# Designing a minibinder for an AfaD family invasin

The surface this binder covers is mostly β-strand, where exposed backbone offers hydrogen bonds and nonpolar side chains offer places to pack. It belongs to an AfaD family invasin from the Enterobacter cloacae complex. Every structure and binding effect here is predicted by computer, and none is measured in a laboratory.

Target sequence: MRPQKNGIINKDAVLGEGYVVYHNPHTGFQIWSDAVKTTDQPHRYELVGKSGSSNKLRIRLGGQDWHQDQENGKGILLMSGDDVVKFILYSDGEQTAISDEYPVQIHGVVLLP

Starting binder, 94 residues: QKKKIFISAKYPLIIDKDNKIKYGFGGGYEAEEKDKNGNIKKKKPVILAFSASKKLKEKIKKLVKKAKELSEEEFKKELKKLKKEAEKELEKLQ

Computed backbone of the complex, before any changes:
Amino acid sequence: MRPQKNGIINKDAVLGEGYVVYHNPHTGFQIWSDAVKTTDQPHRYELVGKSGSSNKLRIRLGGQDWHQDQENGKGILLMSGDDVVKFILYSDGEQTAISDEYPVQIHGVVLLP
Amino acid sequence: QKKKIFISAKYPLIIDKDNKIKYGFGGGYEAEEKDKNGNIKKKKPVILAFSASKKLKEKIKKLVKKAKELSEEEFKKELKKLKKEAEKELEKLQ
């Protein structure tokens, strides 16, 4: 029997905050990851830790006014001309995670008129 | 029909022994905007920055707020400083 490891990460815990910034005219932004999707939803992923393939961390892209890209399955979209927009990386549900580094690749695009 | 400007960055998302999440990283990309004749009108950075650190989050917010006023060279310099600071915070998680 293995001993109990690491504490619980709460549902929707904020793992980090990000920004996409563009100062010329534009119509919106889109962000996504290449990580393995955990569902058929385009913004929920599973990361693999560097120390072992059994180390997993579920994440979800989100933030105010962002919407899922249901048509193309590529993360989240924000239709806005604002120069600066914020996104949030959440824990995707309650989970236990082993202490490790979990690389996450985030891609973004600026949508132009 | 729609034009797009791409940026990508890889972020180390770290869960430490105390289950605290540390992450500080910024990426930048130069985007060229052209006029109707194809001439370069202006270069503006596209910034994709991410932080889980309270201290680095404050610094990213300040950099983002200033980005309009900075030259491309000044912005790259400030982003590089921020990246180095994030690396120092990552070392504390060892």

Each step edits the running best and is compared with it. Edited residues always belong to the binder.

## Step 1

Ile15 packs against target Leu57 and Tyr102, and Val64 against target Tyr19, Val21 and Val84. What happens with tyrosine in place of Ile15 and lysine in place of Val64?

Prediction: Binding is much weaker, and no reliable complex emerges. Added bulk or charge may disrupt these largely nonpolar contacts. The starting design remains the running best.

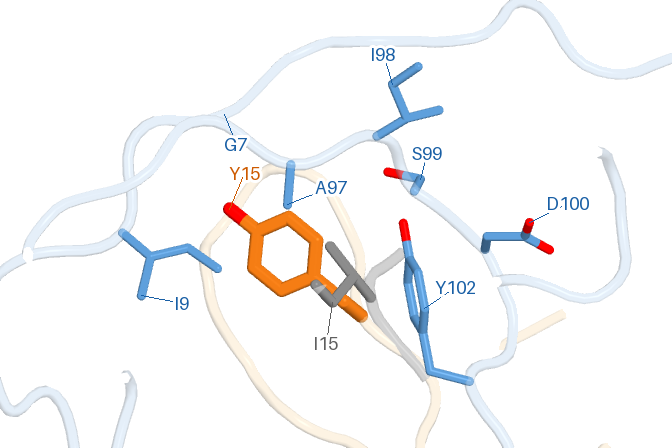
Tyrosine in place of Ile15 near target Ile9 and Tyr102, with the old side chain gray, the new one orange and target residues blue. Here and below, any dashes link polar atoms that lie close in one sampled model; a bond that most other predictions lack is treated as absent in the text.

## Step 2

Lys17 grazes target Ser99, Ile21 touches target Leu15, Ala49 pairs with target Tyr19's backbone, and Phe50 meets target Gly16 through Gly18, Phe87 and Leu89. What follows from serine in place of Lys17, methionine in place of Ile21, tyrosine in place of Ala49 and glutamate in place of Phe50?

Prediction: Binding weakens and the binder's placement becomes uncertain. Burying glutamate among nonpolar groups is one plausible cost. The edits are dropped.

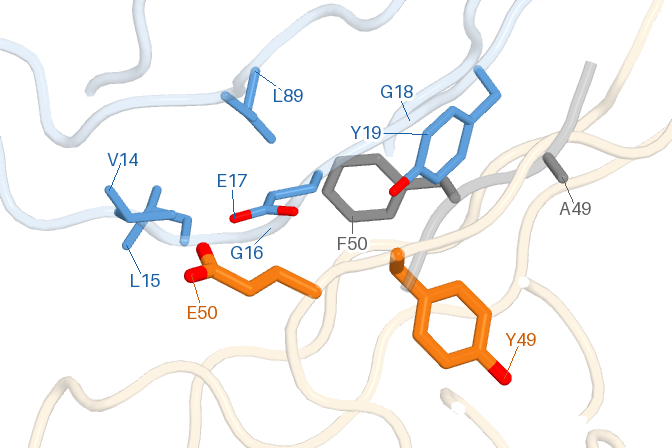
Glutamate in place of Phe50 and tyrosine in place of Ala49, overlaid on the earlier pose near target Gly16 through Tyr19.

## Step 3

Ile5 touches target Tyr22, Val110 and Leu112, and Leu48 touches target Phe87 and Ile106. Tyr23 has no steady partner, while Ala52 brushes target Leu15 and Gly16. How does the binder fare with glycine in place of Ile5, phenylalanine in place of both Tyr23 and Leu48, and valine in place of Ala52?

Prediction: The variant binds more weakly, without a dependable pose, and is set aside. Glycine removes a packing side chain and may loosen the strand.

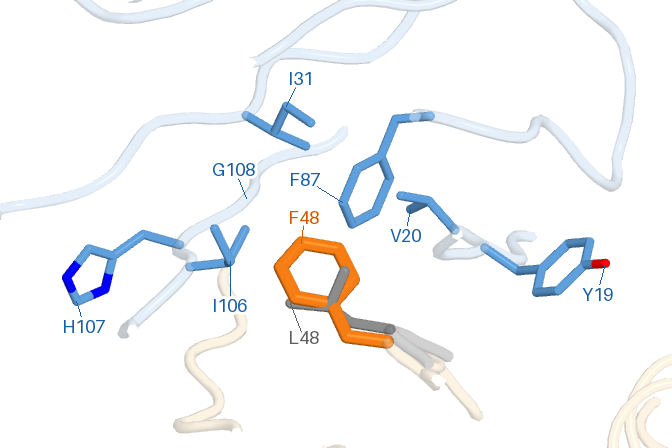
Phenylalanine in place of Leu48, near target Phe87 and Ile106.

## Step 4

Lys3 packs and pairs backbones with target Leu112, while Phe50 lies between target Gly16 through Gly18, Phe87 and Leu89. What about arginine in place of Lys3 and isoleucine in place of Phe50?

Prediction: Binding is much stronger, making this the running best. Arg3 keeps the same contacts. Ile50 gives up target Glu17 and Leu89 but reaches Ile106, while binder Tyr11 gains target Leu89 and a hydrogen bond to Leu15's backbone. The smaller isoleucine may make room for Tyr11, though neither edit is tested alone.

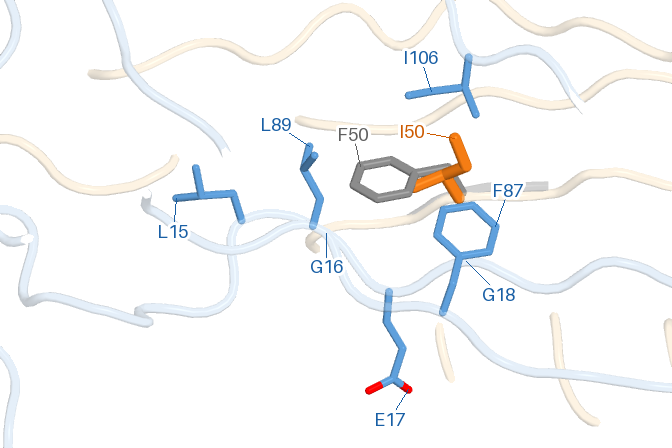
Isoleucine in place of Phe50, near target Gly16, Gly18, Phe87 and Ile106.

## Step 5

Asn19 now hydrogen-bonds to target Gln4 and Ala97 and packs along Gly7 through Ile9. Ala49 pairs with target Tyr19's backbone. What do threonine in place of Asn19 and phenylalanine in place of Ala49 do?

Prediction: Weaker binding results, so neither is kept. Phe49 retains its backbone pairing. Thr19 bonds to target Gly7 but loses Gln4 and Ala97, suggesting asparagine bridges these loops better.

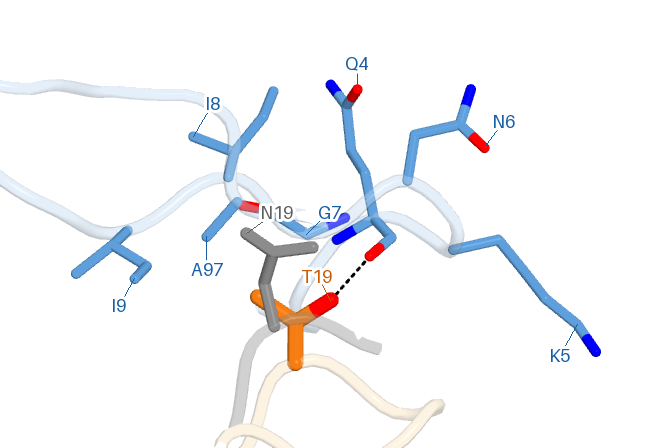
Threonine in place of Asn19, near target Gln4, Gly7 and Ala97.

## Step 6

Tyr11 touches target Leu15, Leu89 and Val104, Asn19 bridges the target loops, and Leu48 and Ile50 share target Phe87 and Ile106. What comes of leucine in place of both Tyr11 and Asn19, lysine in place of Leu48 and phenylalanine in place of Ile50?

Prediction: Binding is far weaker, with no trustworthy arrangement, and the variant is discarded. Leucine side chains cannot hydrogen-bond, and lysine brings charge to an oily patch; either could contribute.

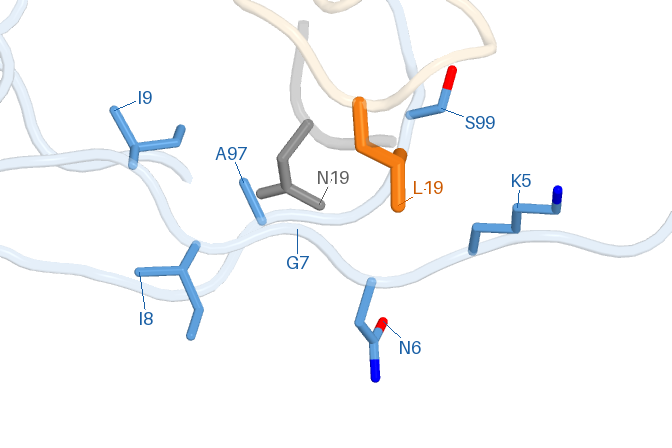
Leucine in place of Asn19, near target Gly7, Ile9 and Ala97.

## Step 7

Leu13 touches target Leu15 and pairs with Tyr102's backbone, while Asn19 holds target Gln4 and Ala97. How does binding respond to phenylalanine in place of Leu13 and aspartate in place of Asn19?

Prediction: It becomes much weaker, and the running best stands. Phe13 reaches more target residues, including Leu47, Leu57 and Leu89, but Asp19 retains only target Gly7. The lost loop contacts may outweigh the added packing, or the ring may crowd its pocket.

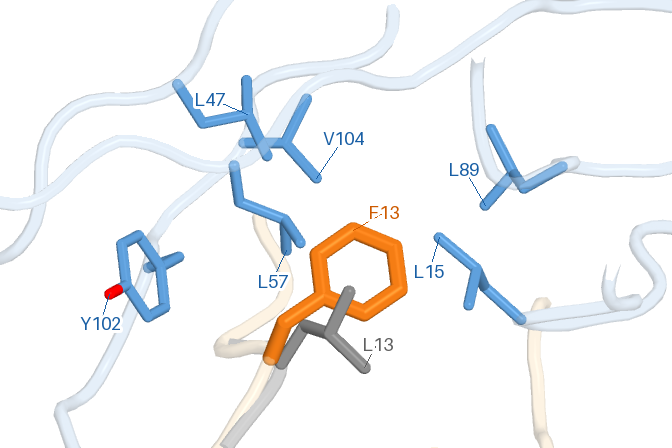
Phenylalanine in place of Leu13, among target Leu15, Leu47, Leu57 and Leu89.

## Step 8

Lys43 skims target Tyr22 and Asn24, and Leu48 rests on target Phe87 and Ile106. What happens with tyrosine in place of both Lys43 and Leu48?

Prediction: Binding is far weaker, and both edits are dropped. Tyr43 finds no steady partner, while Tyr48 trades leucine's contacts for target Tyr19. Target Leu112 now pairs with binder Lys2 instead of Arg3, suggesting a shifted strand. The ring at 48 may fit poorly.

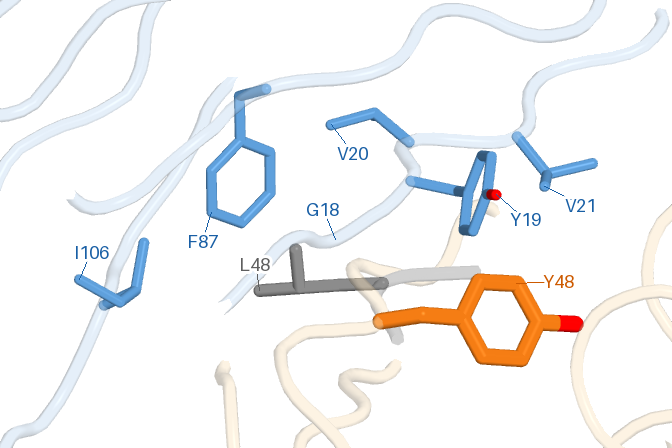
Tyrosine in place of Leu48, near target Tyr19, Phe87 and Ile106.

## Step 9

Leu48 sits against target Phe87 and Ile106, with Ala52 just reaching target Leu15 and Gly16. What about aspartate in place of Leu48 and valine in place of Ala52?

Prediction: Much weaker binding leaves the complex poorly defined and the running best unchanged. Aspartate would probably shed water without finding a compensating polar partner.

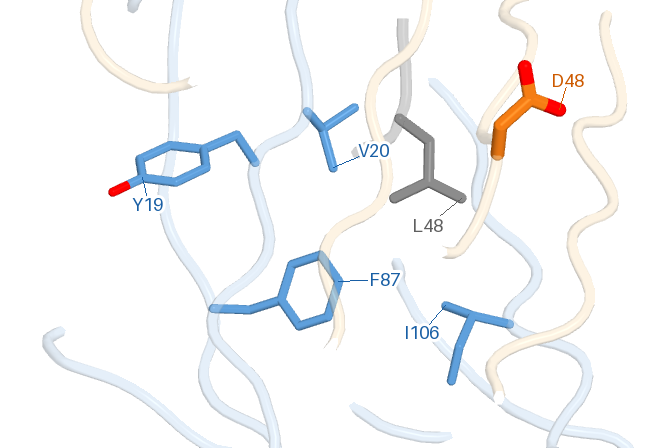
Aspartate in place of Leu48, overlaid on the earlier pose near target Phe87 and Ile106.

## Step 10

Phe6 packs against target Trp32 and Val109, and Ala9 pairs with target Ile106's backbone. What follows from tyrosine in place of Phe6 and methionine in place of Ala9?

Prediction: Binding is stronger, and both edits carry forward. Tyr6 adds packing and a hydrogen bond with target His107. Met9 packs against target Ile106, and its backbone bonds to Gln105. Either edit could help, since both extend contacts while preserving strand pairing.

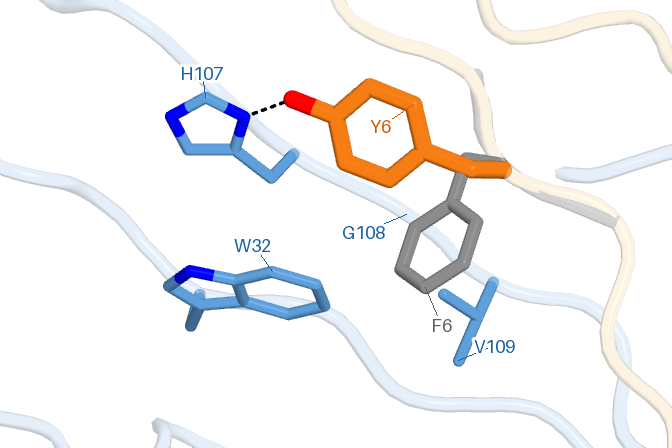
Tyrosine in place of Phe6, near target Trp32, His107 and Val109.

## Step 11

Leu13 touches target Leu15, Lys44 grazes target Tyr22 and Asn24, Ala52 brushes target Leu15 and Gly16, and Lys57 forms a salt bridge with target Glu17. What comes of valine in place of Leu13, glutamine in place of Lys44, asparagine in place of Ala52 and isoleucine in place of Lys57?

Prediction: The variant binds more strongly and becomes the running best. Val13 adds target Leu57, Gln44 hydrogen-bonds to target Tyr22, and Ile57 packs against target Glu17 and Tyr19. Asn52 remains peripheral. Together these gains seem to outweigh losing the salt bridge and binder Tyr6's bond to target His107.

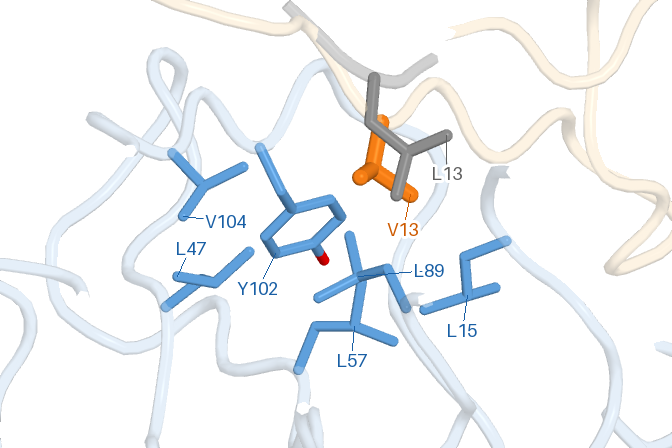
Valine in place of Leu13, near target Leu15, Leu57 and Tyr102.

## Step 12

Met9 packs against target Ile106, and Ile50 against target Gly16 through Gly18 and Phe87. How does the binder fare with aspartate in place of Met9 and phenylalanine in place of Ile50?

Prediction: Binding is much weaker, so the pair is rejected. Asp9 keeps its backbone bonds but loses the packing, while Phe50 adds target Leu89. Charge beside target Ile106 or crowding at position 50 could be responsible.

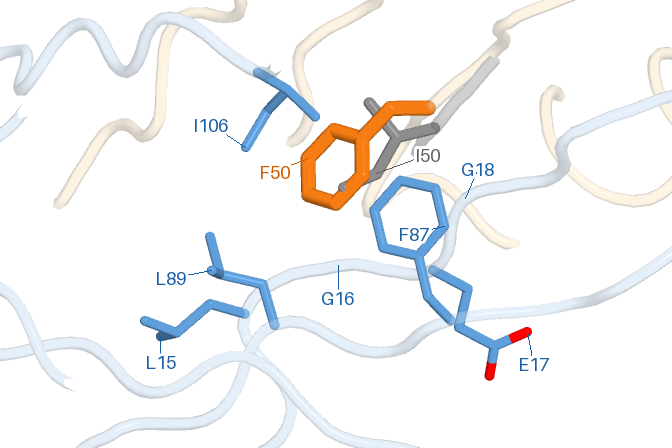
Phenylalanine in place of Ile50, near target Gly16, Phe87 and Leu89.

## Step 13

Arg3 pairs with target Leu112, Leu48 touches target Phe87 and Ile106, Ile60 meets target Tyr19, and Ala67 skims target His23. What about phenylalanine in place of Arg3, proline in place of Leu48, leucine in place of Ile60 and glycine in place of Ala67?

Prediction: Far weaker binding leaves the running best in place. Phe3 loses its backbone bond, and Pro48 only brushes target Tyr19 and Val20. Leu60 and Gly67 keep their predecessors' contacts. Proline lacks a backbone NH and may distort the strand.

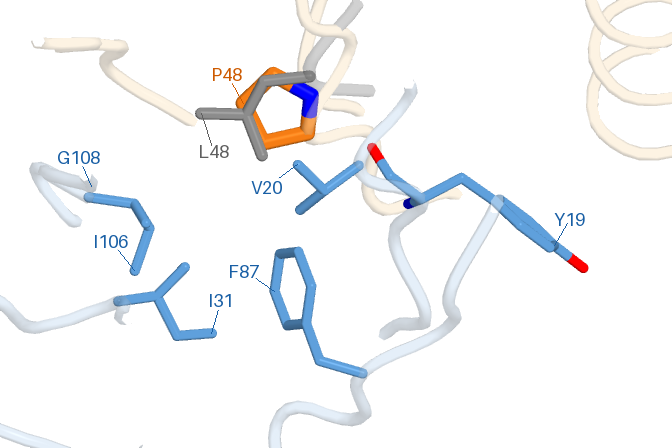
Proline in place of Leu48, near target Tyr19, Val20 and Phe87.

## Step 14

Asp16 lightly contacts target Ser99, while Ile47 packs and pairs backbones with target Val21. What do methionine in place of Asp16 and arginine in place of Ile47 do?

Prediction: Binding weakens greatly, no convincing pose remains, and neither edit survives. Long, charged arginine may suit target Val21 less well than strand-favoring isoleucine.

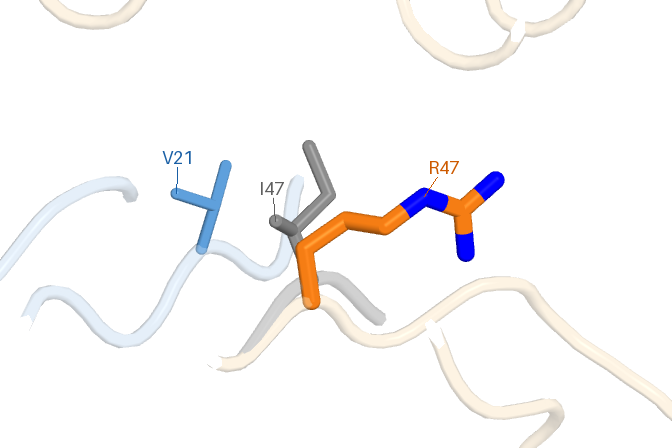
Arginine in place of Ile47, beside target Val21.

## Step 15

In the binder's helix, Lys59 has no steady target partner, and Val64 touches target Val21 and Val84. What happens with leucine in place of Lys59 and alanine in place of Val64?

Prediction: Stronger binding makes this the running best. Leu59 stays off the interface. Ala64 keeps both contacts and adds a backbone hydrogen bond to target His23, although binder Leu48 loses target Ile106. Small, helix-favoring alanine may let the helix settle closer.

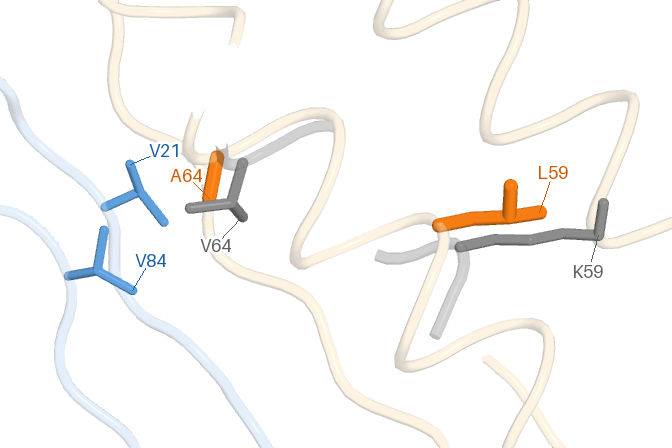
Alanine in place of Val64 and leucine in place of Lys59, shown with target Val21 and Val84.

## Step 16

Ser8 hydrogen-bonds to target Gln105 and packs against His107, while Ala67 grazes target His23. What follows from threonine in place of Ser8 and tryptophan in place of Ala67?

Prediction: Binding is weaker, and the edits are dropped. Thr8 trades target His107 for a bond to Ile106's backbone, and Trp67 covers target Val21 through His23. Some packing disappears elsewhere, but the contacts do not clearly explain the decline.

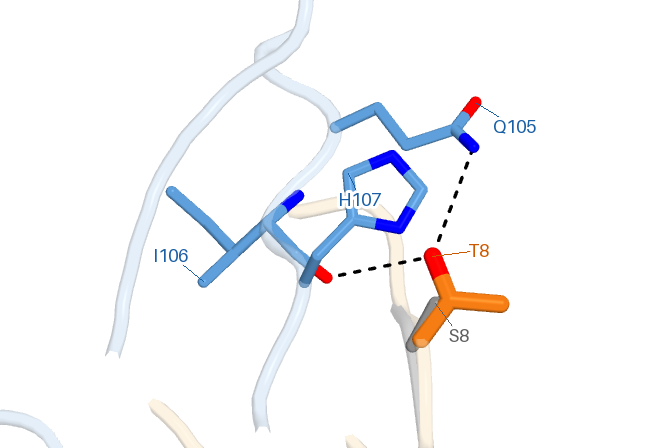
Threonine in place of Ser8, near target Gln105, Ile106 and His107.

## The final design

The overall best comes from step 15 and includes the edits from steps 4, 10 and 11. Its modelled interface is confident, and its predicted binding is much stronger than the starting design's.

Final binder: QKRKIYISMKYPVIIDKDNKIKYGFGGGYEAEEKDKNGNIKKKQPVILAISNSKKLIELIKKLAKKAKELSEEEFKKELKKLKKEAEKELEKLQ

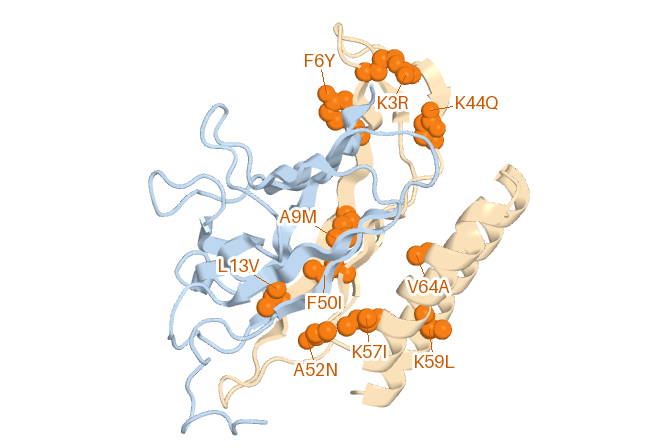
The final complex, with the target pale blue, the binder pale orange and side chains changed from the start as orange spheres.

## What this target wants

The predictions favor two binder strands making backbone hydrogen bonds: residues 3 to 15 along target Asp100 to Leu112, and residues 47 to 51 along target Glu17 to Val21. Because edits always come in groups, individual preferences are inferences.

On the binder, the favored packing residues are Ile5, Met9, Val13, Ile15, Ile47, Leu48 and Ile50, all nonpolar and non-aromatic. Tyr11 combines packing with a hydrogen bond, Tyr6 rests on target Val109, Asn19 bridges the target loops, and Gln44 bonds to target Tyr22. The helix favors isoleucine at 57, against target Tyr19, and small alanine at 64.

The predictions argue against charge at binder positions 9, 47, 48, 50 and 64, rings at 48 and 50, glycine or proline at the strand packing positions tried, and replacing Asn19. Touching more target residues does not by itself mean stronger predicted binding.